A tryptophan, with its broad indole ring, is the most distinctive residue of the site studied here on an acetyltransferase from Pseudomonadota. The site is built from loops, and the binder was a helical miniprotein of 69 residues. All structures and outcomes below were computed by a predictive model, and real binding may differ.

Target sequence: MPYPGSSFTRDLIDMVKSPIVSVLFALHQLVPGNSSNHIRNRIKRWLLARLSIEIGAGSQISPGFFVFRRGNFRCGTDCRLGYGFSVWNHAPFTCGENLLASHGIRVICGTHKTDLDRTDVSGPVNLGDNVWIGANVLIVGPCTIGDNVIVGANSYVTGVIASGTIIGGSPARELHRKPSAKVESQA

Starting binder: MTEEELERELAKEGMTLEEFREDLKMNYRDAREKGYSDDEVVFIYSSDSPEMEEAIRKIIREIKEEEER

Backbone model:
Amino acid sequence: MPYPGSSFTRDLIDMVKSPIVSVLFALHQLVPGNSSNHIRNRIKRWLLARLSIEIGAGSQISPGFFVFRRGNFRCGTDCRLGYGFSVWNHAPFTCGENLLASHGIRVICGTHKTDLDRTDVSGPVNLGDNVWIGANVLIVGPCTIGDNVIVGANSYVTGVIASGTIIGGSPARELHRKPSAKVESQA
Amino acid sequence: MTEEELERELAKEGMTLEEFREDLKMNYRDAREKGYSDDEVVFIYSSDSPEMEEAIRKIIREIKEEEER
Repeated sequence: MPYPGSSFTRDLIDMVKSPIVSVLFALHQLVPGNSSNHIRNRIKRWLLARLSIEIGAGSQISPGFFVFRRGNFRCGTDCRLGYGFSVWNHAPFTCGENLLASHGIRVICGTHKTDLDRTDVSGPVNLGDNVWIGANVLIVGPCTIGDNVIVGANSYVTGVIASGTIIGGSPARELHRKPSAKVESQA
Repeated sequence: MTEEELERELAKEGMTLEEFREDLKMNYRDAREKGYSDDEVVFIYSSDSPEMEEAIRKIIREIKEEEER
């Protein structure tokens, strides 16, 4: 039986297939994704799907996109993943539809323990629909962000963020204003 | 914040100033169509940094001027 359990066997297979995985990863980085050209974005999403990175239709992926664990990432439709969007997803990352992610966003969904056991610490991150994340925001799991949330630039976000809020700061706190957006509810 | 300082911060993300301007332009237009205010767009990129706020507002003014032509 492979040690440690099945994860060692998968890691060994990935090592043997490194050239193919590396080529696919490099190809996705070369496809420009910050434009409205739907063909280029479809190609990029197709390449990422080969890497088990699921991103819904209509979404745009800017350069510098990084996901640590390829099977632990799901993003809905019509999202914009800004420049340098990086996810360290030892635990799952999910988001709904219409995410607007500005540049420099970093998400940490768990980590290794500091002990020698090398076990992952669970810290999933779940975003709802119509979330707008400002530039250089750091999100640390466990974290749940509801629907219709605005996060100001340079914020540190963790924990549970209620729907319909504007938050900011390090650590992020709810502000006294509500988002102005007129989503499908029309007010 | 100087243009050189902004360029250095953007380069950490692999972004040129021109790429940032184009990305902001697209996001601003989408946000405006959805009913977000200019102040909310500024908050998204600058939060409480007065220097960054001015830079972002300058870009927004340029976008509006382009639309008037």

At the outset, the binder's third helix lay against the target's Trp132, Ile150 and neighboring backbone, while its second helix ran past the target's Arg80, Tyr83 and His103. Each mutant was compared with the parent sequence, meaning the best design up to that point. All substitutions were in the binder.

The first mutant, F20H+Y36L, replaced Phe20, which rested on the target's His103, and Tyr36, a loop residue against the target's Trp132, Ile150 and Ala181. The predicted hold on the target loosened greatly. The binder could not be placed reliably; either aromatic ring may have been needed.

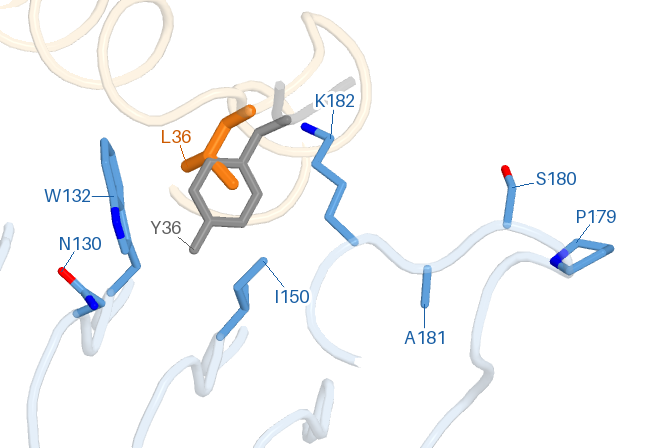
Y36L near the target's Trp132, Ile150 and Ala181, with the old side chain gray, the new one orange and target residues blue. These views use one predicted model apiece and draw its polar contacts as dashes; the text counts only contacts that most of the models share.

N27F altered an asparagine of the second helix that only grazed the target's Arg80 and Leu100. The modelled verdict was a large loss in affinity. No dependable complex emerged, suggesting that this lightly engaged position was ill suited to a bulky, nonpolar ring.

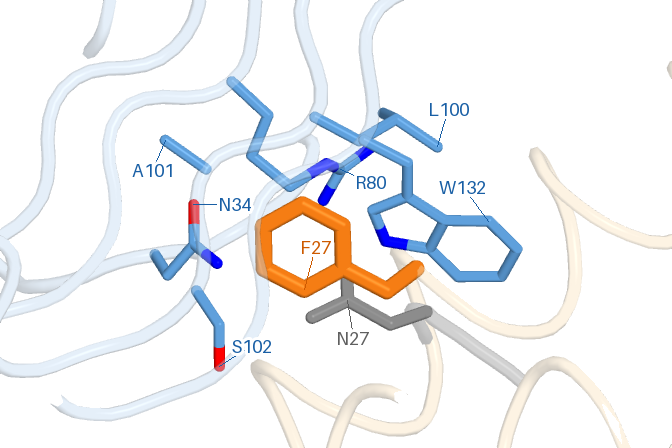
N27F with the target's Arg80, Leu100 and Trp132.

In E13L+F43N, Glu13 of the first helix had formed a salt bridge with the target's Arg106. Phe43 of the third had nestled among the target's Ile150, Gly152, Ile166, Ile167 and Leu175, its backbone hydrogen-bonded to Ala153. The pair sharply weakened predicted binding and left the binder's position uncertain. Asparagine is a poor filler for a hydrophobic pocket, although the lost charge may also have mattered.

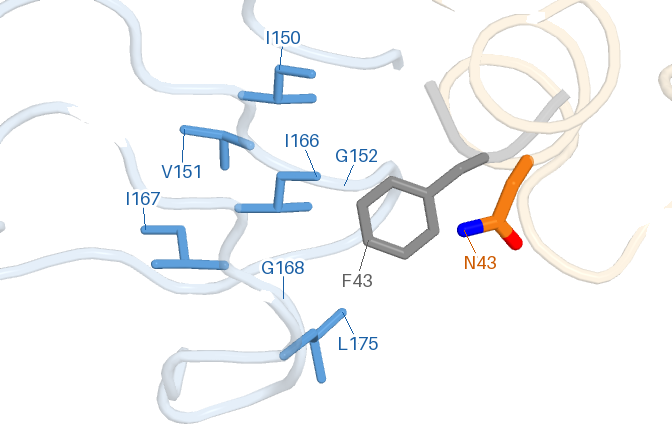
F43N among the target's Ile150, Ile166 and Leu175.

The binder was next changed by D23E+I44L. Asp23, in the second helix, had touched the target's Tyr83; Ile44, in the third, had covered the target's Trp132, Gly134 and Ile150 and made backbone hydrogen bonds to Ala135 and Ala153. An enhancement of binding was predicted, and this mutant became the parent sequence. Glu23, longer by a methylene, met the target's Ser102 and hydrogen-bonded to both the backbone and side chain of His103, while Leu44 stayed on Trp132 and Gly134. The added reach plausibly outweighed the loss of Glu13's salt bridge, but neither substitution was tested alone.

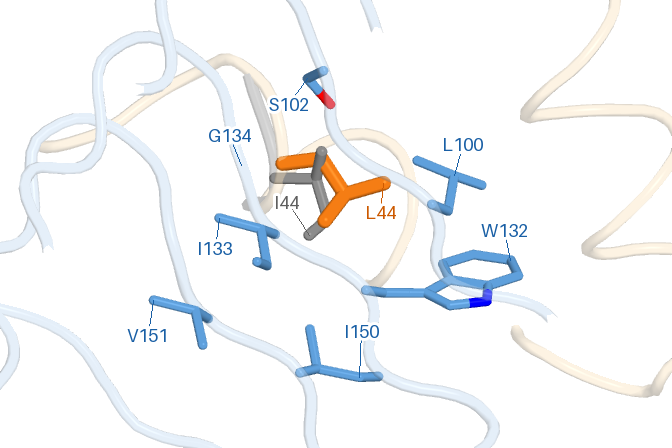
I44L beside the target's Trp132, Gly134 and Ile150.

D30E+Y36T involved Asp30 of the second helix, salt-bridged to the target's Arg80 and touching Trp132, and Tyr36, which now also hydrogen-bonded to the target's Asn148. The computed grip slackened markedly. Glu30 kept the salt bridge but left Trp132, Thr36 scarcely reached that ring, and the binder's Glu40 parted from the target's Ser180. Poorer coverage of the indole was a likely cause.

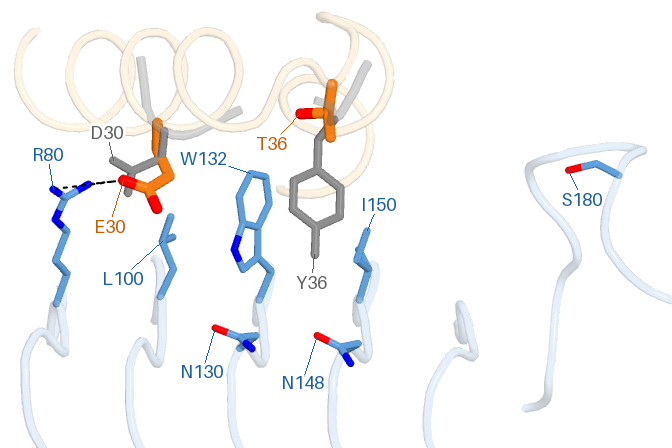
Y36T and D30E around the target's Arg80, Trp132 and Ile150.

M26Y+E40W replaced Met26, lying against the target's Arg80, and Glu40 of the third helix, which touched the target's Ile150 and Pro179 and hydrogen-bonded to Ser180. The prediction read as a steep fall in affinity. No binding arrangement could be trusted, and one or both large rings may have crowded the interface.

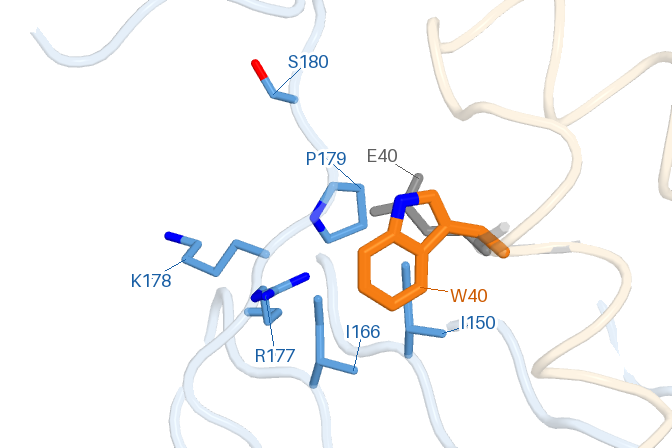
E40W near the target's Ile150, Pro179 and Ser180.

In K34Q+F43Y, Lys34 of the second helix had merely brushed the target's Trp132 and nearby loops, while Phe43 filled its hydrophobic pocket. These substitutions severely weakened modelled binding, with no well-defined complex. Burying a tyrosine hydroxyl may have been costly, but the lysine's removal could equally have been responsible.

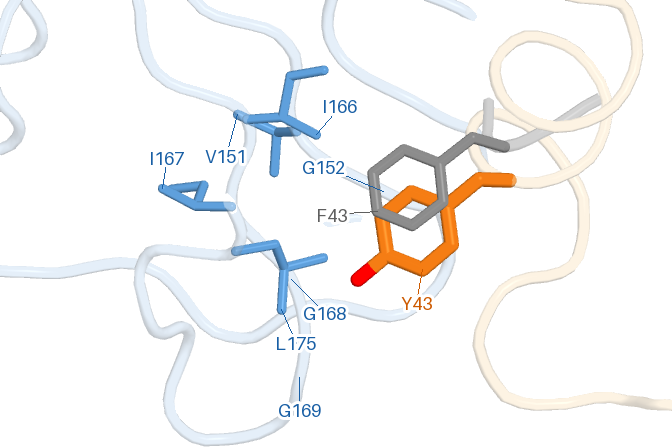
F43Y beside the target's Gly152, Ile166 and Leu175.

L10K+S47G changed Leu10 of the first helix, by then without a persistent target contact, and Ser47, a loop residue hydrogen-bonded to the target's Asn154. What followed was a predicted enhancement, and both substitutions entered the parent sequence. Lys10 hydrogen-bonded to the target's His103, whereas Gly47 only skimmed Gly152 and Ala153. The binder's Tyr36 also exchanged its hydrogen bond to Asn148 for one to Trp132. The new polar contacts or a more pliable loop could have accounted for the gain.

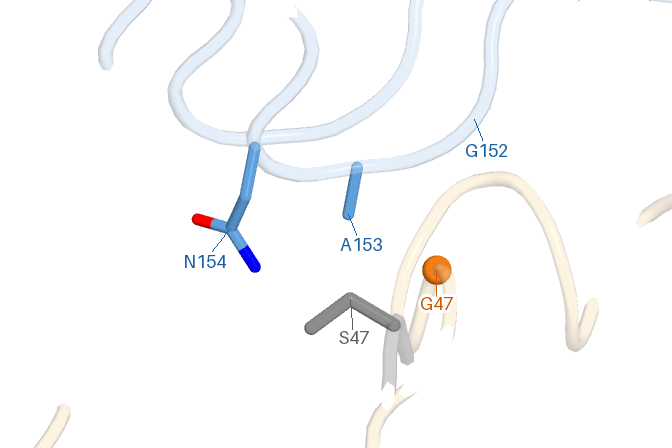
S47G beside the target's Gly152, Ala153 and Asn154.

E9M+D30Q combined a change at Glu9, which had no lasting contact with the target, with one at Asp30, the partner of the target's Arg80. The expected hold became much looser. Met9 remained unengaged, and Gln30 touched Trp132 but offered Arg80 a neutral hydrogen bond in place of a salt bridge. The missing charge seemed the likelier cause, though it was not isolated.

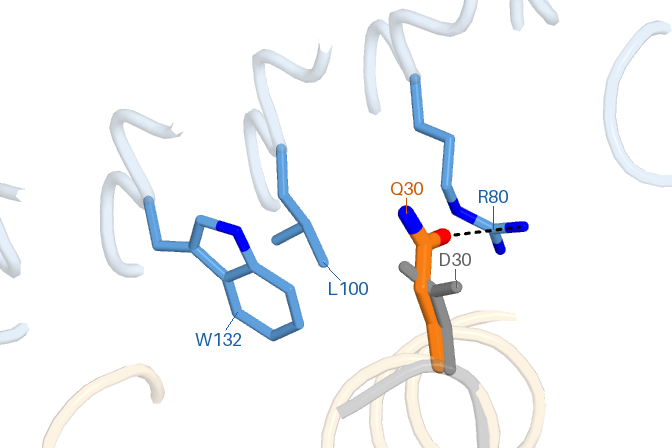
D30Q with the target's Arg80, Leu100 and Trp132.

N27F+D30Q replaced Asn27, now resting on the target's Leu100, together with the salt-bridging Asp30. The calculation pointed to a major loss of affinity and gave no credible placement. Both substitutions reduced the polarity facing the target's Arg80, which probably suited that side chain poorly.

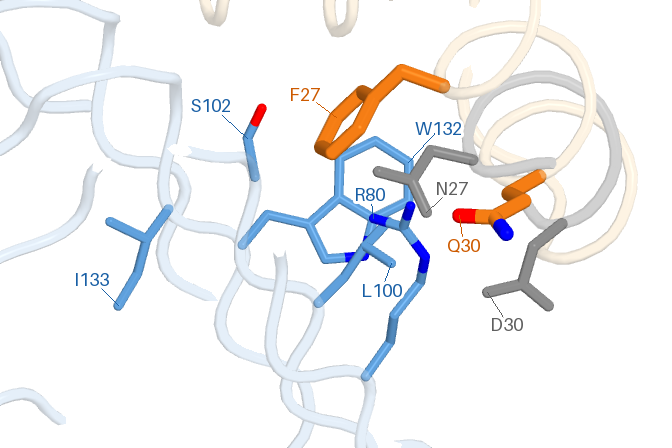
N27F and D30Q near the target's Arg80, Leu100 and Trp132.

N27F+I56V paired the same change beside the target's Leu100 with one at Ile56, a fourth-helix residue with no regular target contact. Predicted binding was greatly weakened. Phe27 spread over the target's Arg80, Leu100, Ala101 and Ser102, and Val56 stayed clear, but the binder's Tyr36 and Glu40 lost contacts with Ala181 and Ser180. The ring may have been accommodated at the expense of the fit elsewhere.

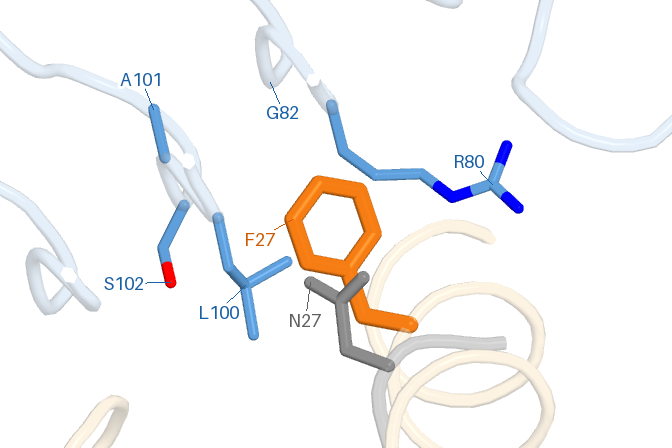
N27F among the target's Arg80, Leu100, Ala101 and Ser102.

K34R+L44F altered the lightly engaged Lys34 and also Leu44, which covered the target's Trp132, Ile133, Gly134 and Ile150. The computed consequence was severe impairment. Arg34 remained peripheral. Phe44 extended to the target's Leu100 and Ser102 but lost the backbone hydrogen bond to Ala135, and Tyr36 lost its bond to Trp132. The larger residue may have unseated the helix, although a contribution from Arg34 could not be excluded.

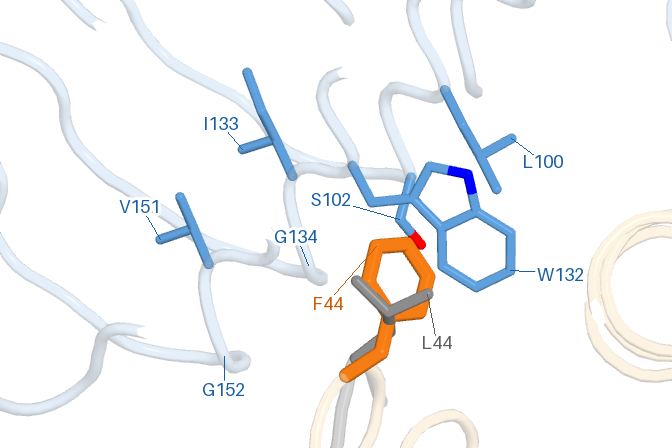
L44F with the target's Leu100, Ser102, Trp132 and Gly134.

N27F was then made alone in the current parent sequence, where Asn27 lay against the target's Leu100. The modelled hold loosened considerably. Phe27 touched Leu100 and Trp132, while hydrogen bonds from the binder's Tyr36 to Trp132 and from Glu40 to Ser180 disappeared. Like the earlier Phe27 mutants, this suggested that added nonpolar bulk disturbed more than it contributed.

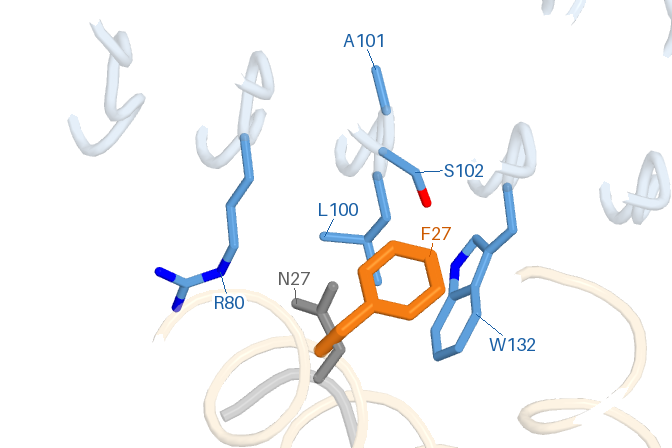
N27F beside the target's Leu100 and Trp132.

K34N shortened a lysine that made only glancing contact with the target's Asn98, Trp132 and the stretch from Ala181 to Val183. The likely result, by prediction, was a large drop in affinity. Asn34 merely approached Ala181, and Tyr36 lost its hydrogen bond to Trp132. The lysine's long chain may have helped enclose the indole, but these small contact changes did not fully explain the effect.

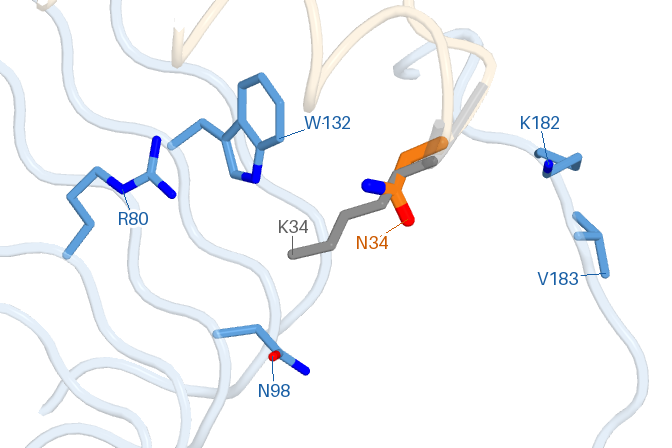
K34N near the target's Asn98, Trp132 and Lys182.

E23A+Y45M replaced Glu23, hydrogen-bonded to the target's His103 and the backbone of Tyr83, and Tyr45 of the third helix, which leaned on the target's Ser102 and His103. The pair strongly weakened expected binding. The complex was left unresolved, plausibly because the histidine was deprived of both a carboxylate partner and an aromatic neighbor.

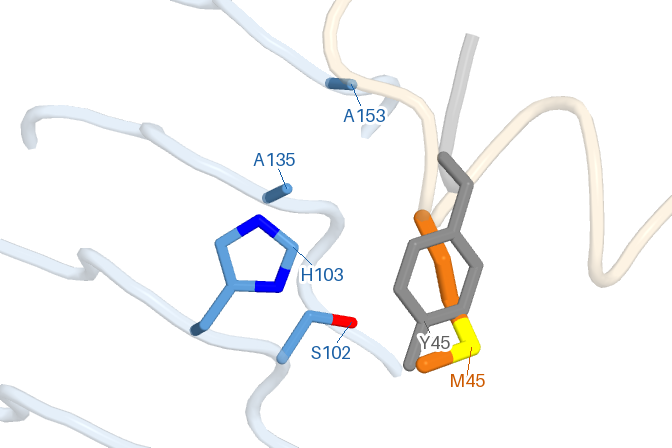
Y45M beside the target's Ser102 and His103.

D30L+Y45A changed the aspartate paired with the target's Arg80 and the tyrosine beside the target's His103. Profound impairment was predicted, with no reliable docking arrangement. Leucine cannot form a salt bridge and alanine cannot cover the surface of a ring, so either loss might have sufficed.

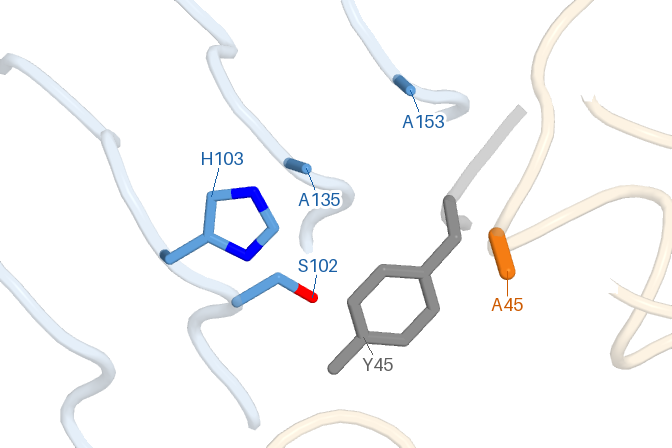
Y45A, overlaid on the earlier design's pose, near the target's Ser102 and His103.

E40M replaced the glutamate that lay against the target's Ile150 and hydrogen-bonded to the side chain and backbone of Ser180. The predicted hold tightened, and the substitution was retained. Met40 gave up those bonds and settled against the target's Trp132, Ile150 and Pro179. The binder's Asn27 gained hydrogen bonds to Arg80 and Ser102, while Tyr36 lost its bond to Trp132. A flexible, nonpolar chain apparently suited this hydrophobic patch better than a carboxylate, and the bonds to Ser180 and from Tyr36 proved dispensable in this mutant.

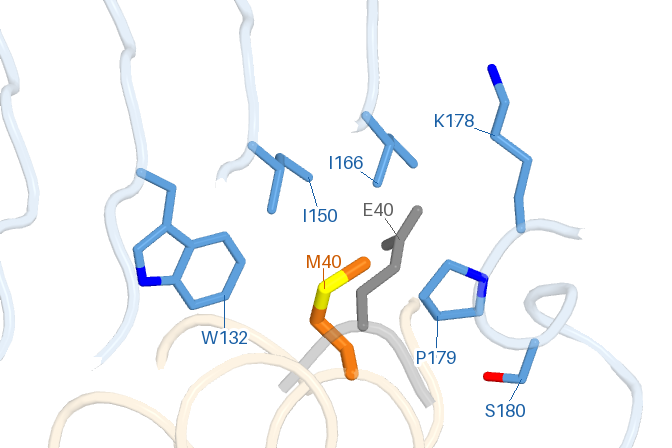
E40M among the target's Trp132, Ile150 and Pro179.

The best design overall therefore carried L10K+D23E+E40M+I44L+S47G. Its interface was modelled with confidence, and its predicted binding was far better than that of the starting binder.

Final binder: MTEEELEREKAKEGMTLEEFREELKMNYRDAREKGYSDDMVVFLYSGDSPEMEEAIRKIIREIKEEEER

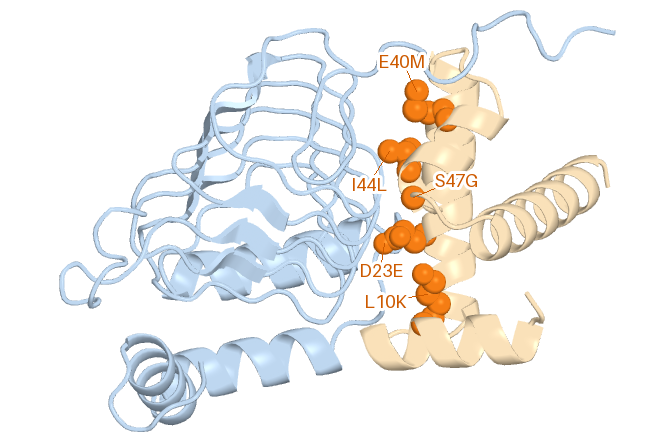
The whole final complex, with the target pale blue, the binder pale orange and the side chains that differ from the start as orange spheres.

The predictions favored a close hydrophobic fit around the target's Trp132 and Ile150, supplied by the binder's Tyr36, Met40 and Leu44, with Lys34 alongside the indole. Phe43 occupied the adjoining pocket by the target's Ile166 and Leu175, and the backbone at positions 43 and 44 bonded to the target's Ala153 and Ala135. Toward the target's Arg80, the preferred residues were a negatively charged Asp30 and a small, polar Asn27. The target's His103 was best served by hydrogen-bonding side chains with reach, Lys10, Glu13 and Glu23, flanked by the rings of Phe20 and Tyr45.

The clearest things to avoid, each tested alone, were phenylalanine at binder position 27 and shortening Lys34 to asparagine. On the weaker evidence of paired substitutions, the predictions also disfavored replacing Asp30, removing the rings at 20, 36 or 45, making position 43 polar, and placing large aromatics at 26, 40 or 44.